Designing an antibody against vitellogenin-1

The target is a segment of vitellogenin-1 (vit-1), a yolk protein precursor from Caenorhabditis elegans. The site considered here spans several strands and nearby loops, mixing hydrophobic side chains with lysines and acidic residues.

Target sequence: SVCKVQKNQIRTFDDVLYNTPLTTCYSLIAKDCSEEPTFAVLSKKTEKNSEEMIIKVIRGEQEIVAQLQNEEIRVKVDGKKILSEDYSAHQIERLGESDIVIELPEGEVRFDGYTIKTQLPSYSRKNQLCGLCGNNDDESTNEFYTSDNTETKDIEEFHRSYLLKNEECE

Starting antibody, heavy and light variable domains: VH: EVQLVQSGAEVKKPGSSVKVSCKASGGTFSNYAISWVRQAPGQGLEWMGVIIPILGTANYAQKFQGRVTITADESTSTAYMELSSLRSEDTAVYYCARGKYRGSYFDYWGQGTLVTVSS VL: NFMLTQPHSVSESPGKTVTISCTRSSGSIASYYVQWYQQRPGSAPTTVIYEDNQRPSGVPDRFSGSIDSSSNSASLTISGLKTEDEADYYCQSYDSSTHWVVFGGGTKLTVL

Here is the predicted structure of the unmutated complex.
Amino acid sequence: SVCKVQKNQIRTFDDVLYNTPLTTCYSLIAKDCSEEPTFAVLSKKTEKNSEEMIIKVIRGEQEIVAQLQNEEIRVKVDGKKILSEDYSAHQIERLGESDIVIELPEGEVRFDGYTIKTQLPSYSRKNQLCGLCGNNDDESTNEFYTSDNTETKDIEEFHRSYLLKNEECE
Amino acid sequence: EVQLVQSGAEVKKPGSSVKVSCKASGGTFSNYAISWVRQAPGQGLEWMGVIIPILGTANYAQKFQGRVTITADESTSTAYMELSSLRSEDTAVYYCARGKYRGSYFDYWGQGTLVTVSS
Amino acid sequence: NFMLTQPHSVSESPGKTVTISCTRSSGSIASYYVQWYQQRPGSAPTTVIYEDNQRPSGVPDRFSGSIDSSSNSASLTISGLKTEDEADYYCQSYDSSTHWVVFGGGTKLTVL
Repeated sequence: SVCKVQKNQIRTFDDVLYNTPLTTCYSLIAKDCSEEPTFAVLSKKTEKNSEEMIIKVIRGEQEIVAQLQNEEIRVKVDGKKILSEDYSAHQIERLGESDIVIELPEGEVRFDGYTIKTQLPSYSRKNQLCGLCGNNDDESTNEFYTSDNTETKDIEEFHRSYLLKNEECE
Repeated sequence: EVQLVQSGAEVKKPGSSVKVSCKASGGTFSNYAISWVRQAPGQGLEWMGVIIPILGTANYAQKFQGRVTITADESTSTAYMELSSLRSEDTAVYYCARGKYRGSYFDYWGQGTLVTVSS
Repeated sequence: NFMLTQPHSVSESPGKTVTISCTRSSGSIASYYVQWYQQRPGSAPTTVIYEDNQRPSGVPDRFSGSIDSSSNSASLTISGLKTEDEADYYCQSYDSSTHWVVFGGGTKLTVL
């Protein structure tokens, strides 16, 4: 199953397409919401009217932040910029100047500054995922569960429940 | 304006436990790292541990492993530190501190909570 | 497991320059960022330098930070020393292999 975020749209793990008004605040894209969470994928826009994004992947004990700078992906691990020759030591693969893959415990995230693809095995973490990518339950019915696990048909309520507002973003 | 507001001072007997709260006012901590740091009278700063609320995971300094539990409630933007099996040497001011990520500097500190352990 | 060693105290006259050192016992000082905190009596610490040499908004430019890889140390330098700079100063670093935050022992700055 693949969740794709690009051009102000999300196609969920369950193949539901909807508009996502990502902001300069991080939003939770996909998270392991089991009793022992292993990863979270977050994203924000670089600027209010840009399609360019910054991705944050929390993977066990590490925080990985990546963004496109000067047509090249820049990666920080736990706040420290790392060079592309060190990517493999952090389970990151460089596919091109502006394209990387970040390993997850049972999947991967591909990112090029404009598109986020989160890929998980079809049997992995069903009904234990949360975030804007949905719960990966193989149902394309109403999939909108807020961060407190309340079903809603209000897309704005759904988006807002995964938005991480703070004093530095809007 | 972000403030970290901690619970009030406490007096405890040896062998008991204390739970100190830290609430973010005017901000959030769900996408931040929240650390607990203590300072015994006349002594330096001692890091106790950290929580990453978005995952709900905590990591503790070896000295406190087994005695400290750090938790967070994202719905109330409140973090907690519980220290058990208190001894007189645990008398200290306990601070919470927020950082943007695990290795970052602390951009906001709580006012401190004095915990006094006396028989 | 590493330690950050600071002098216990330093003193200097108003208008002069003081430097407070912070030496890392194992691993490279350059591998992780160093922060510096100021703590006045009865108050919570505040950040004066972050990420080796950056100043938060509101911190005067007479505060500066530096890294010396050859001595495996960081330094906080305060020029144009003022009586209000009298405080305790702590360095802090991090080790991603242990995920621990480590503070230096602290330095009492006296302005005479």

All structures and binding outcomes here are computed, and none has been tested by experiment. Numbering is sequential along each chain rather than following an antibody scheme. Antibody residues are marked heavy or light, and all others belong to the target.

1. Is the variant with heavy Leu55Phe and Ser104Asp predicted to bind less or more avidly than the starting design? Equally poorly. The changes put an aromatic ring in CDR-H2 and a negative charge in CDR-H3, but neither antibody can be placed reliably on the target. The start remains the best design so far.

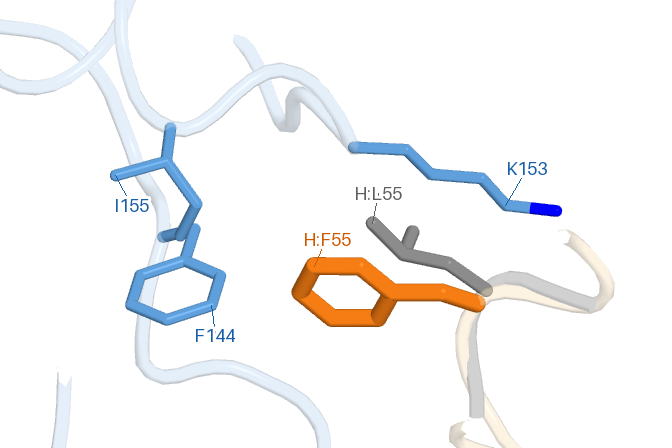
Heavy Leu55Phe near target Phe144, Lys153 and Ile155, with the old binder overlaid on the new pose, the old side chain gray, the new one orange and target residues blue. The close-ups each come from a single predicted structure, whose polar contacts are dashed; a bond that most other predictions lack is treated as absent in the text.

2. Is the variant with heavy Asn31Tyr and Leu55Phe a stronger or weaker predicted binder than the start? Neither, it fares just as poorly. Rings in CDR-H1 and CDR-H2 offer more surface to bury, yet no dependable binding position emerges.

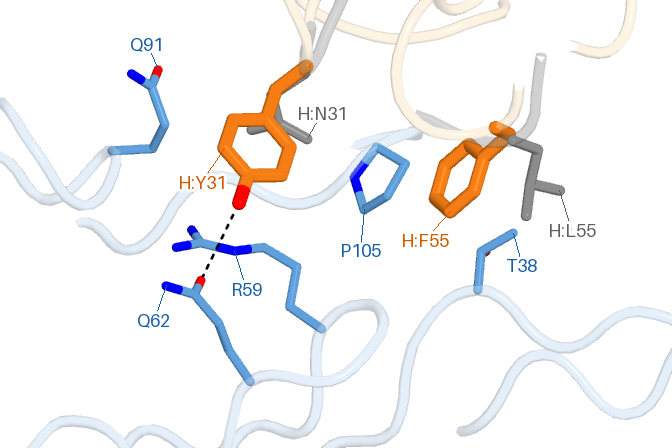
Heavy Asn31Tyr and Leu55Phe, overlaid near target Thr38, Arg59 and Gln62.

3. Would the variant with heavy Ser30Arg and Leu55Phe be expected to bind less well than the start? No, about as poorly. Arginine gives CDR-H1 a long, positive side chain, but the placement is too uncertain to identify a partner for it.

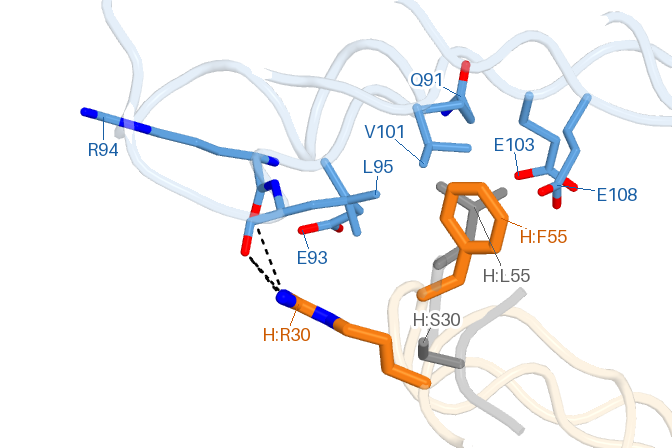
Heavy Ser30Arg and Leu55Phe, overlaid near target Glu93, Arg94 and Glu103.

4. Do heavy Ile54Phe and Leu55Phe make predicted binding less or more avid? It stays equally poor. Neighboring aliphatic residues in CDR-H2 become bulkier aromatics, and the antibody still has no settled place on the target.

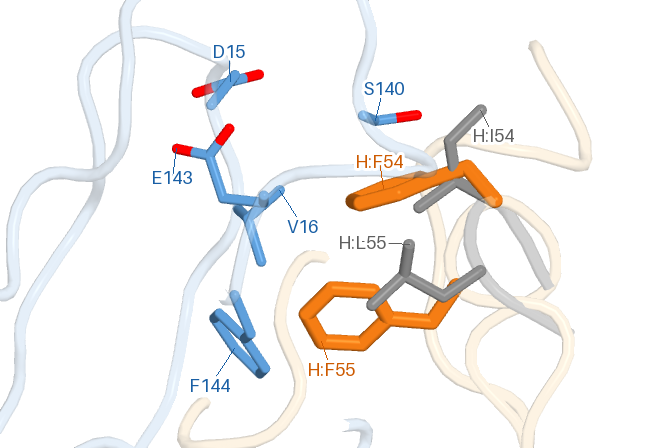
Heavy Ile54Phe and Leu55Phe, overlaid near target Val16, Glu143 and Phe144.

5. Is the heavy Leu55Trp variant modeled as a stronger or weaker binder than the start? Neither, it is on the same poor footing. Even the largest ring system at this CDR-H2 position leaves the interface undefined. None of the changes up to here is carried forward.

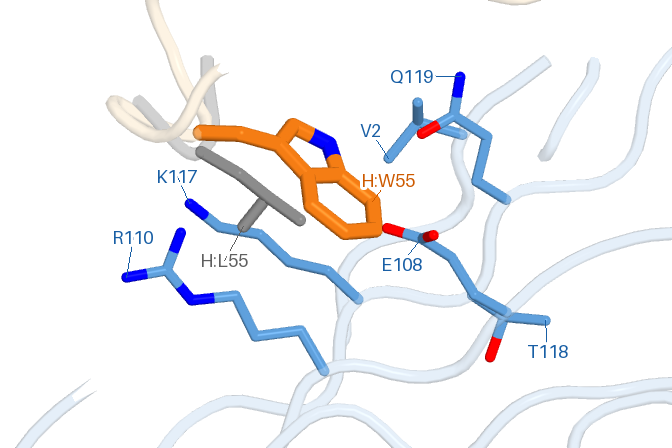
Heavy Leu55Trp, overlaid near target Glu108, Arg110 and Lys117.

6. Would the variant with heavy Gly99Ser and light Tyr32Asn be expected to bind less well than the start? No, far better. A credible interface appears, although heavy Ser99 in CDR-H3 makes no lasting target contact and light Asn32 in CDR-L1 only grazes Lys80. These contacts do not explain the gain. Serine may restrain the loop, or removing tyrosine may relieve crowding, but the effects cannot be separated. Both changes are kept in the new best design so far.

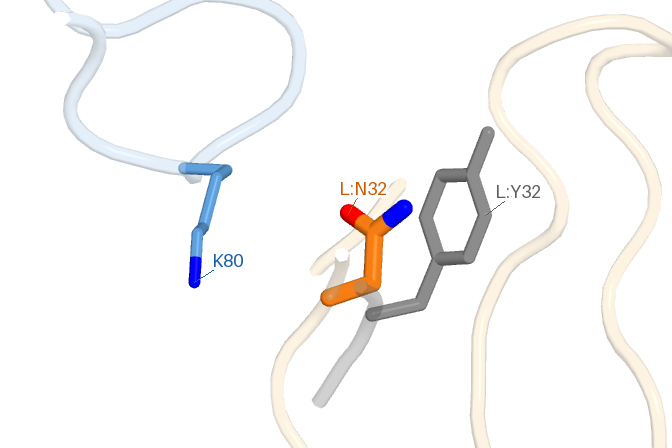
Light Tyr32Asn beside target Lys80.

7. Is the variant with heavy Leu55Phe, Ser99Gly and Lys100Arg predicted to bind less or more avidly than the best design so far? Far less avidly. Beforehand, heavy Leu55 rests against Pro37, Phe39 and Ile58, and the backbone of heavy Lys100 hydrogen-bonds to Lys56. Afterward, the antibody has no reliable placement. Restoring flexible glycine may undo a useful CDR-H3 shape, though the other changes could contribute. All are dropped.

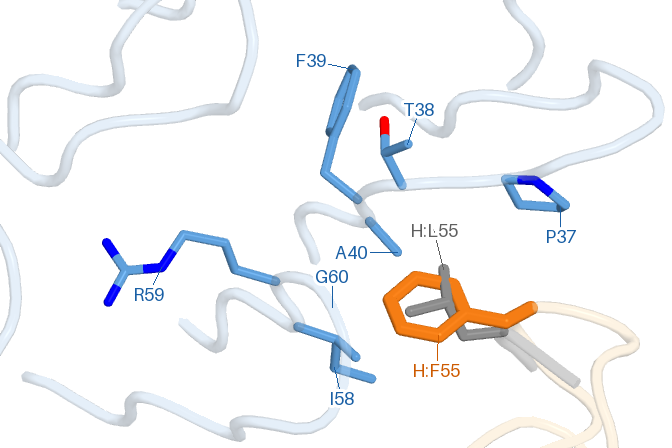
Heavy Leu55Phe with target Pro37, Phe39 and Ile58.

8. Is the heavy Thr28Pro variant a stronger or weaker predicted binder than the best design so far? Weaker. In CDR-H1, threonine lies against Leu164 and Lys165 and shares a backbone hydrogen bond with Lys165. Proline, which lacks a backbone NH, extends the packing to Asn166 but loses that bond. Hydrogen bonds from heavy Gly26 to Glu167 and heavy Tyr32 to Glu168 also go. In this setting the losses seem to outweigh the gains, including a salt bridge from heavy Glu74 to Lys31, and the variant is set aside.

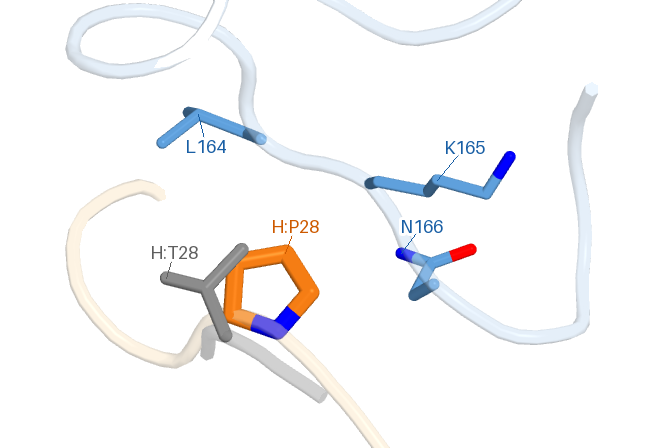
Heavy Thr28Pro with target Leu164, Lys165 and Asn166.

9. Would the variant pairing heavy Thr28Pro with Leu55Phe be expected to bind less well than the best design so far? No, better, and both changes are kept. Heavy Phe55 retains leucine's contacts with Pro37, Phe39 and Ile58, adds Thr38, and hydrogen-bonds through its backbone to Lys31. Heavy Pro28 now meets Asn166 and Glu168, while heavy Thr57 gains a hydrogen bond to the Pro37 backbone. Only phenylalanine distinguishes this from variant 8, so it earns the credit here, probably by covering the hydrophobic patch more fully. Its earlier appearances suggest that it helps only when the other loops support this placement.

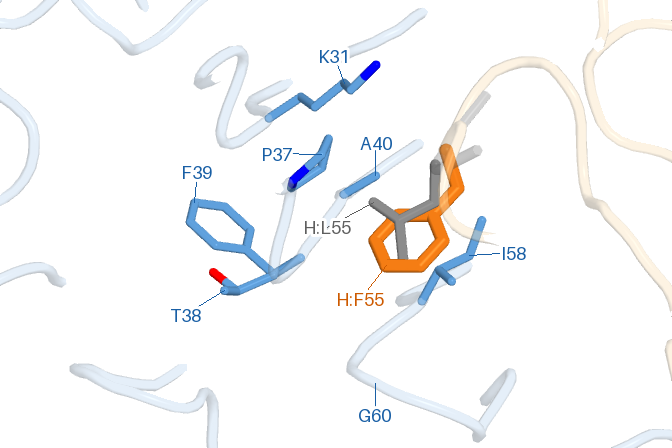
Heavy Leu55Phe with target Lys31, Pro37, Thr38, Phe39 and Ile58.

10. Does heavy Val50Ala make predicted binding less or more avid than that of the best design so far? About equally avid. Neither side chain at this CDR-H2 position steadily touches the target. Elsewhere, hydrogen bonds form from light Ser31 to Lys80 and light His99 to Glu61, while heavy Ile52, Ile54 and Thr57 lose contacts. These shifts may cancel, and valine stays.

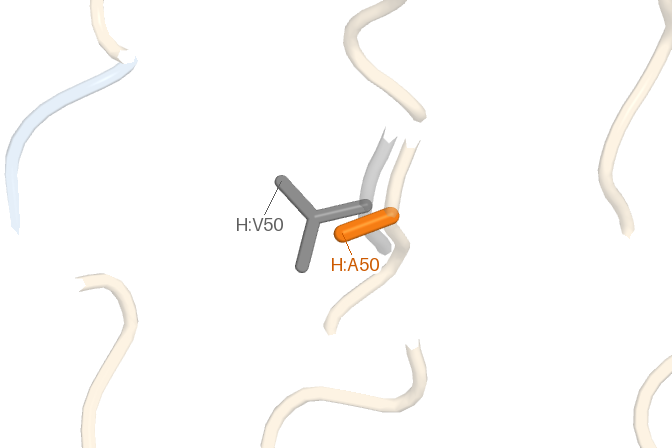
Heavy Val50Ala, with no target residue close enough to draw.

11. Is the variant with heavy Tyr105Ala and light Thr98Asn a stronger or weaker predicted binder? Neither, about on par with the best design so far. Heavy position 105 in CDR-H3 has no stable target contact either way, and light position 98 in CDR-L3 merely brushes Glu61 before and after. Added packing by heavy Tyr101 may offset a lost hydrogen bond from light Tyr94 to Asp78. The variant is not adopted.

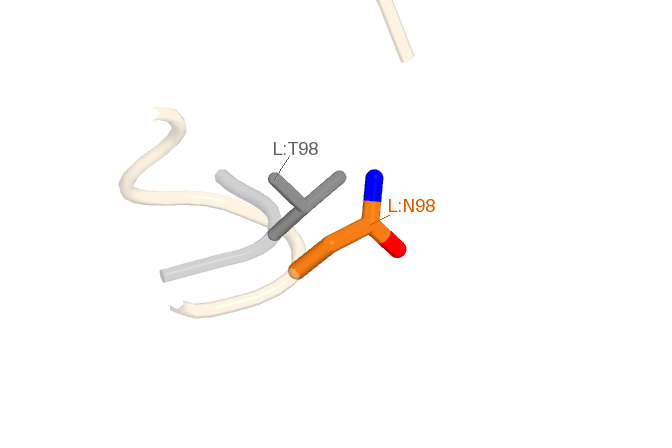
Light Thr98Asn, with no target residue close enough to draw.

12. Would the light His99Thr variant be expected to bind less well than the best design so far? Yes, less well. Histidine in CDR-L3 lies against Glu61 and Gln62, whereas the smaller threonine reaches only Glu61, despite adding a hydrogen bond to it. The ring may fit this loop better, but variant 11 loses the Gln62 contact without evident cost, so the explanation is incomplete. Histidine stays.

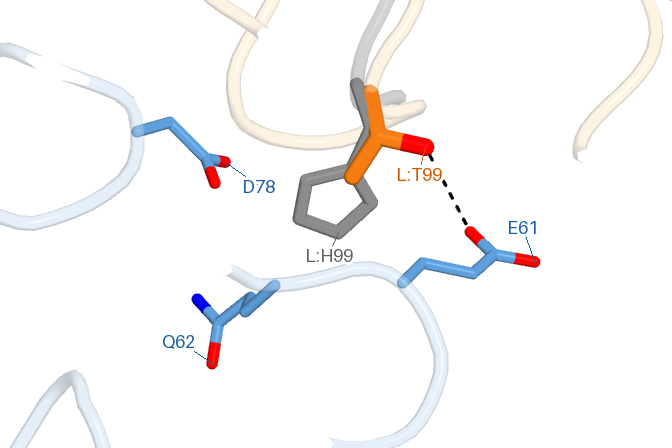
Light His99Thr with target Glu61, Gln62 and Asp78.

13. Is the variant with heavy Val50Ala and Thr57Ile predicted to bind less or more avidly than the best design so far? About equally avidly. Heavy position 50 still has no steady partner. At heavy position 57, isoleucine has no hydroxyl and trades threonine's hydrogen bond to the Pro37 backbone for packing against that residue. The exchange may be roughly even, and neither change is kept.

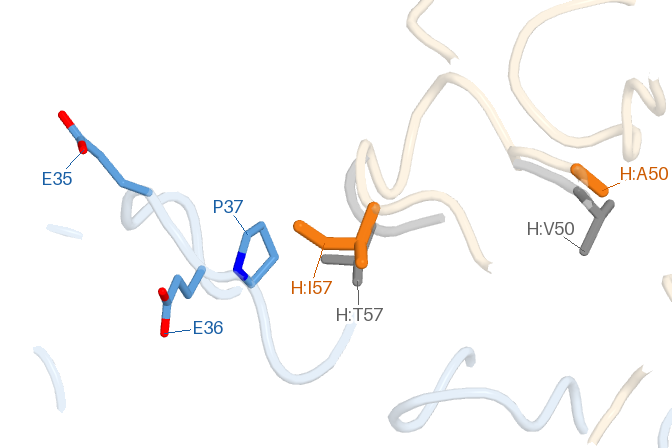
Heavy Thr57Ile and Val50Ala with target Glu35, Glu36 and Pro37.

14. Is the variant with heavy Asn31Asp, Ala58Pro and Tyr105Ala a stronger or weaker predicted binder than the best design so far? Slightly stronger. Heavy Asp31 in CDR-H1 preserves asparagine's backbone hydrogen bond to Lys56 and its contact with Leu164, while adding a salt bridge to Lys56 and packing against Tyr26. Heavy positions 58 and 105 have no persistent target contact before or after. Charge pairing is a plausible cause, although no variant isolates it. All three changes are carried forward.

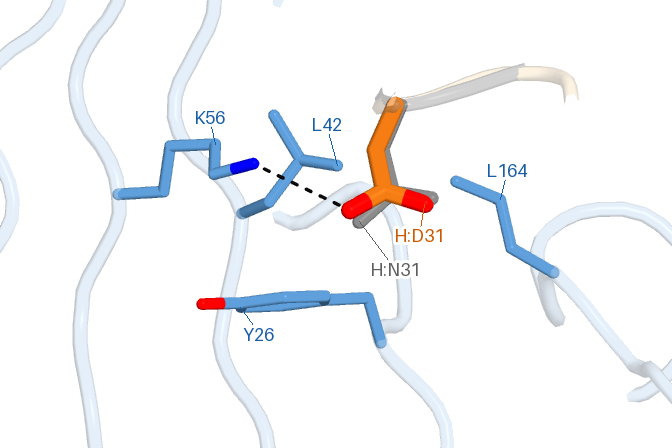
Heavy Asn31Asp with target Tyr26, Leu42, Lys56 and Leu164.

15. Would the variant with heavy Val50Ala, light Tyr33Trp and light Trp100Tyr be expected to bind less well than the best design so far? Yes, slightly less well. Light Trp33 in CDR-L1 keeps tyrosine's packing against Lys80 and adds a hydrogen bond to the Gly79 backbone. The other changed positions remain without steady contacts. Light Ser31 loses its bond to Lys80, and light His99 trades Gln62 packing for a bond to the Glu61 backbone. No single change can be blamed, and none is kept.

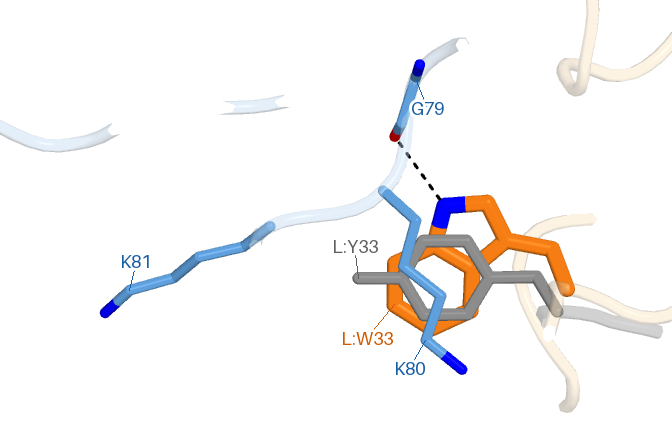
Light Tyr33Trp with target Gly79, Lys80 and Lys81.

Variant 14 is the best overall, with a confidently modeled interface and far better predicted binding than the start. It carries heavy Thr28Pro, Asn31Asp, Leu55Phe, Ala58Pro, Gly99Ser and Tyr105Ala, plus light Tyr32Asn.

Final sequence: VH: EVQLVQSGAEVKKPGSSVKVSCKASGGPFSDYAISWVRQAPGQGLEWMGVIIPIFGTPNYAQKFQGRVTITADESTSTAYMELSSLRSEDTAVYYCARSKYRGSAFDYWGQGTLVTVSS VL: NFMLTQPHSVSESPGKTVTISCTRSSGSIASNYVQWYQQRPGSAPTTVIYEDNQRPSGVPDRFSGSIDSSSNSASLTISGLKTEDEADYYCQSYDSSTHWVVFGGGTKLTVL

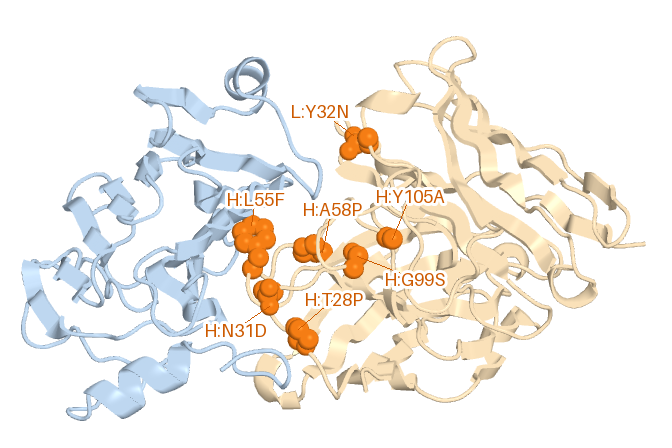
The whole final complex, with the target pale blue, the binder pale orange and side chains that differ from the start as orange spheres.

For this target, the predictions favor a hydrophobic CDR-H2. Aromatic heavy Phe55 covers Pro37, Phe39 and Ile58, supported by heavy Ile54 against Leu28 and Leu42 and heavy Ile52 against Ile58. In CDR-H1, they appear to favor an acidic residue at heavy 31 facing Lys56, with heavy Pro28 accommodated beside Asn166 and Glu168 when heavy Phe55 is present.

The more charged part of the site is met by rings and hydrogen bonds. Heavy Tyr101 lies across Glu63, Val65 and Lys76, heavy Arg102 bonds to Glu61 and Glu63, and heavy Gly103 and light Tyr94 bond to Asp78. Light Tyr33 rests on Lys80, and light His99 spans Glu61 and Gln62.

The predictions also favor keeping heavy Ser99 and light Asn32 together, since this pair brings the largest gain despite scant direct contact. They argue against threonine at light 99, proline at heavy 28 on its own, and relying on extra aromatic bulk to settle an uncertain interface. An added hydrogen bond does not by itself promise better predicted binding.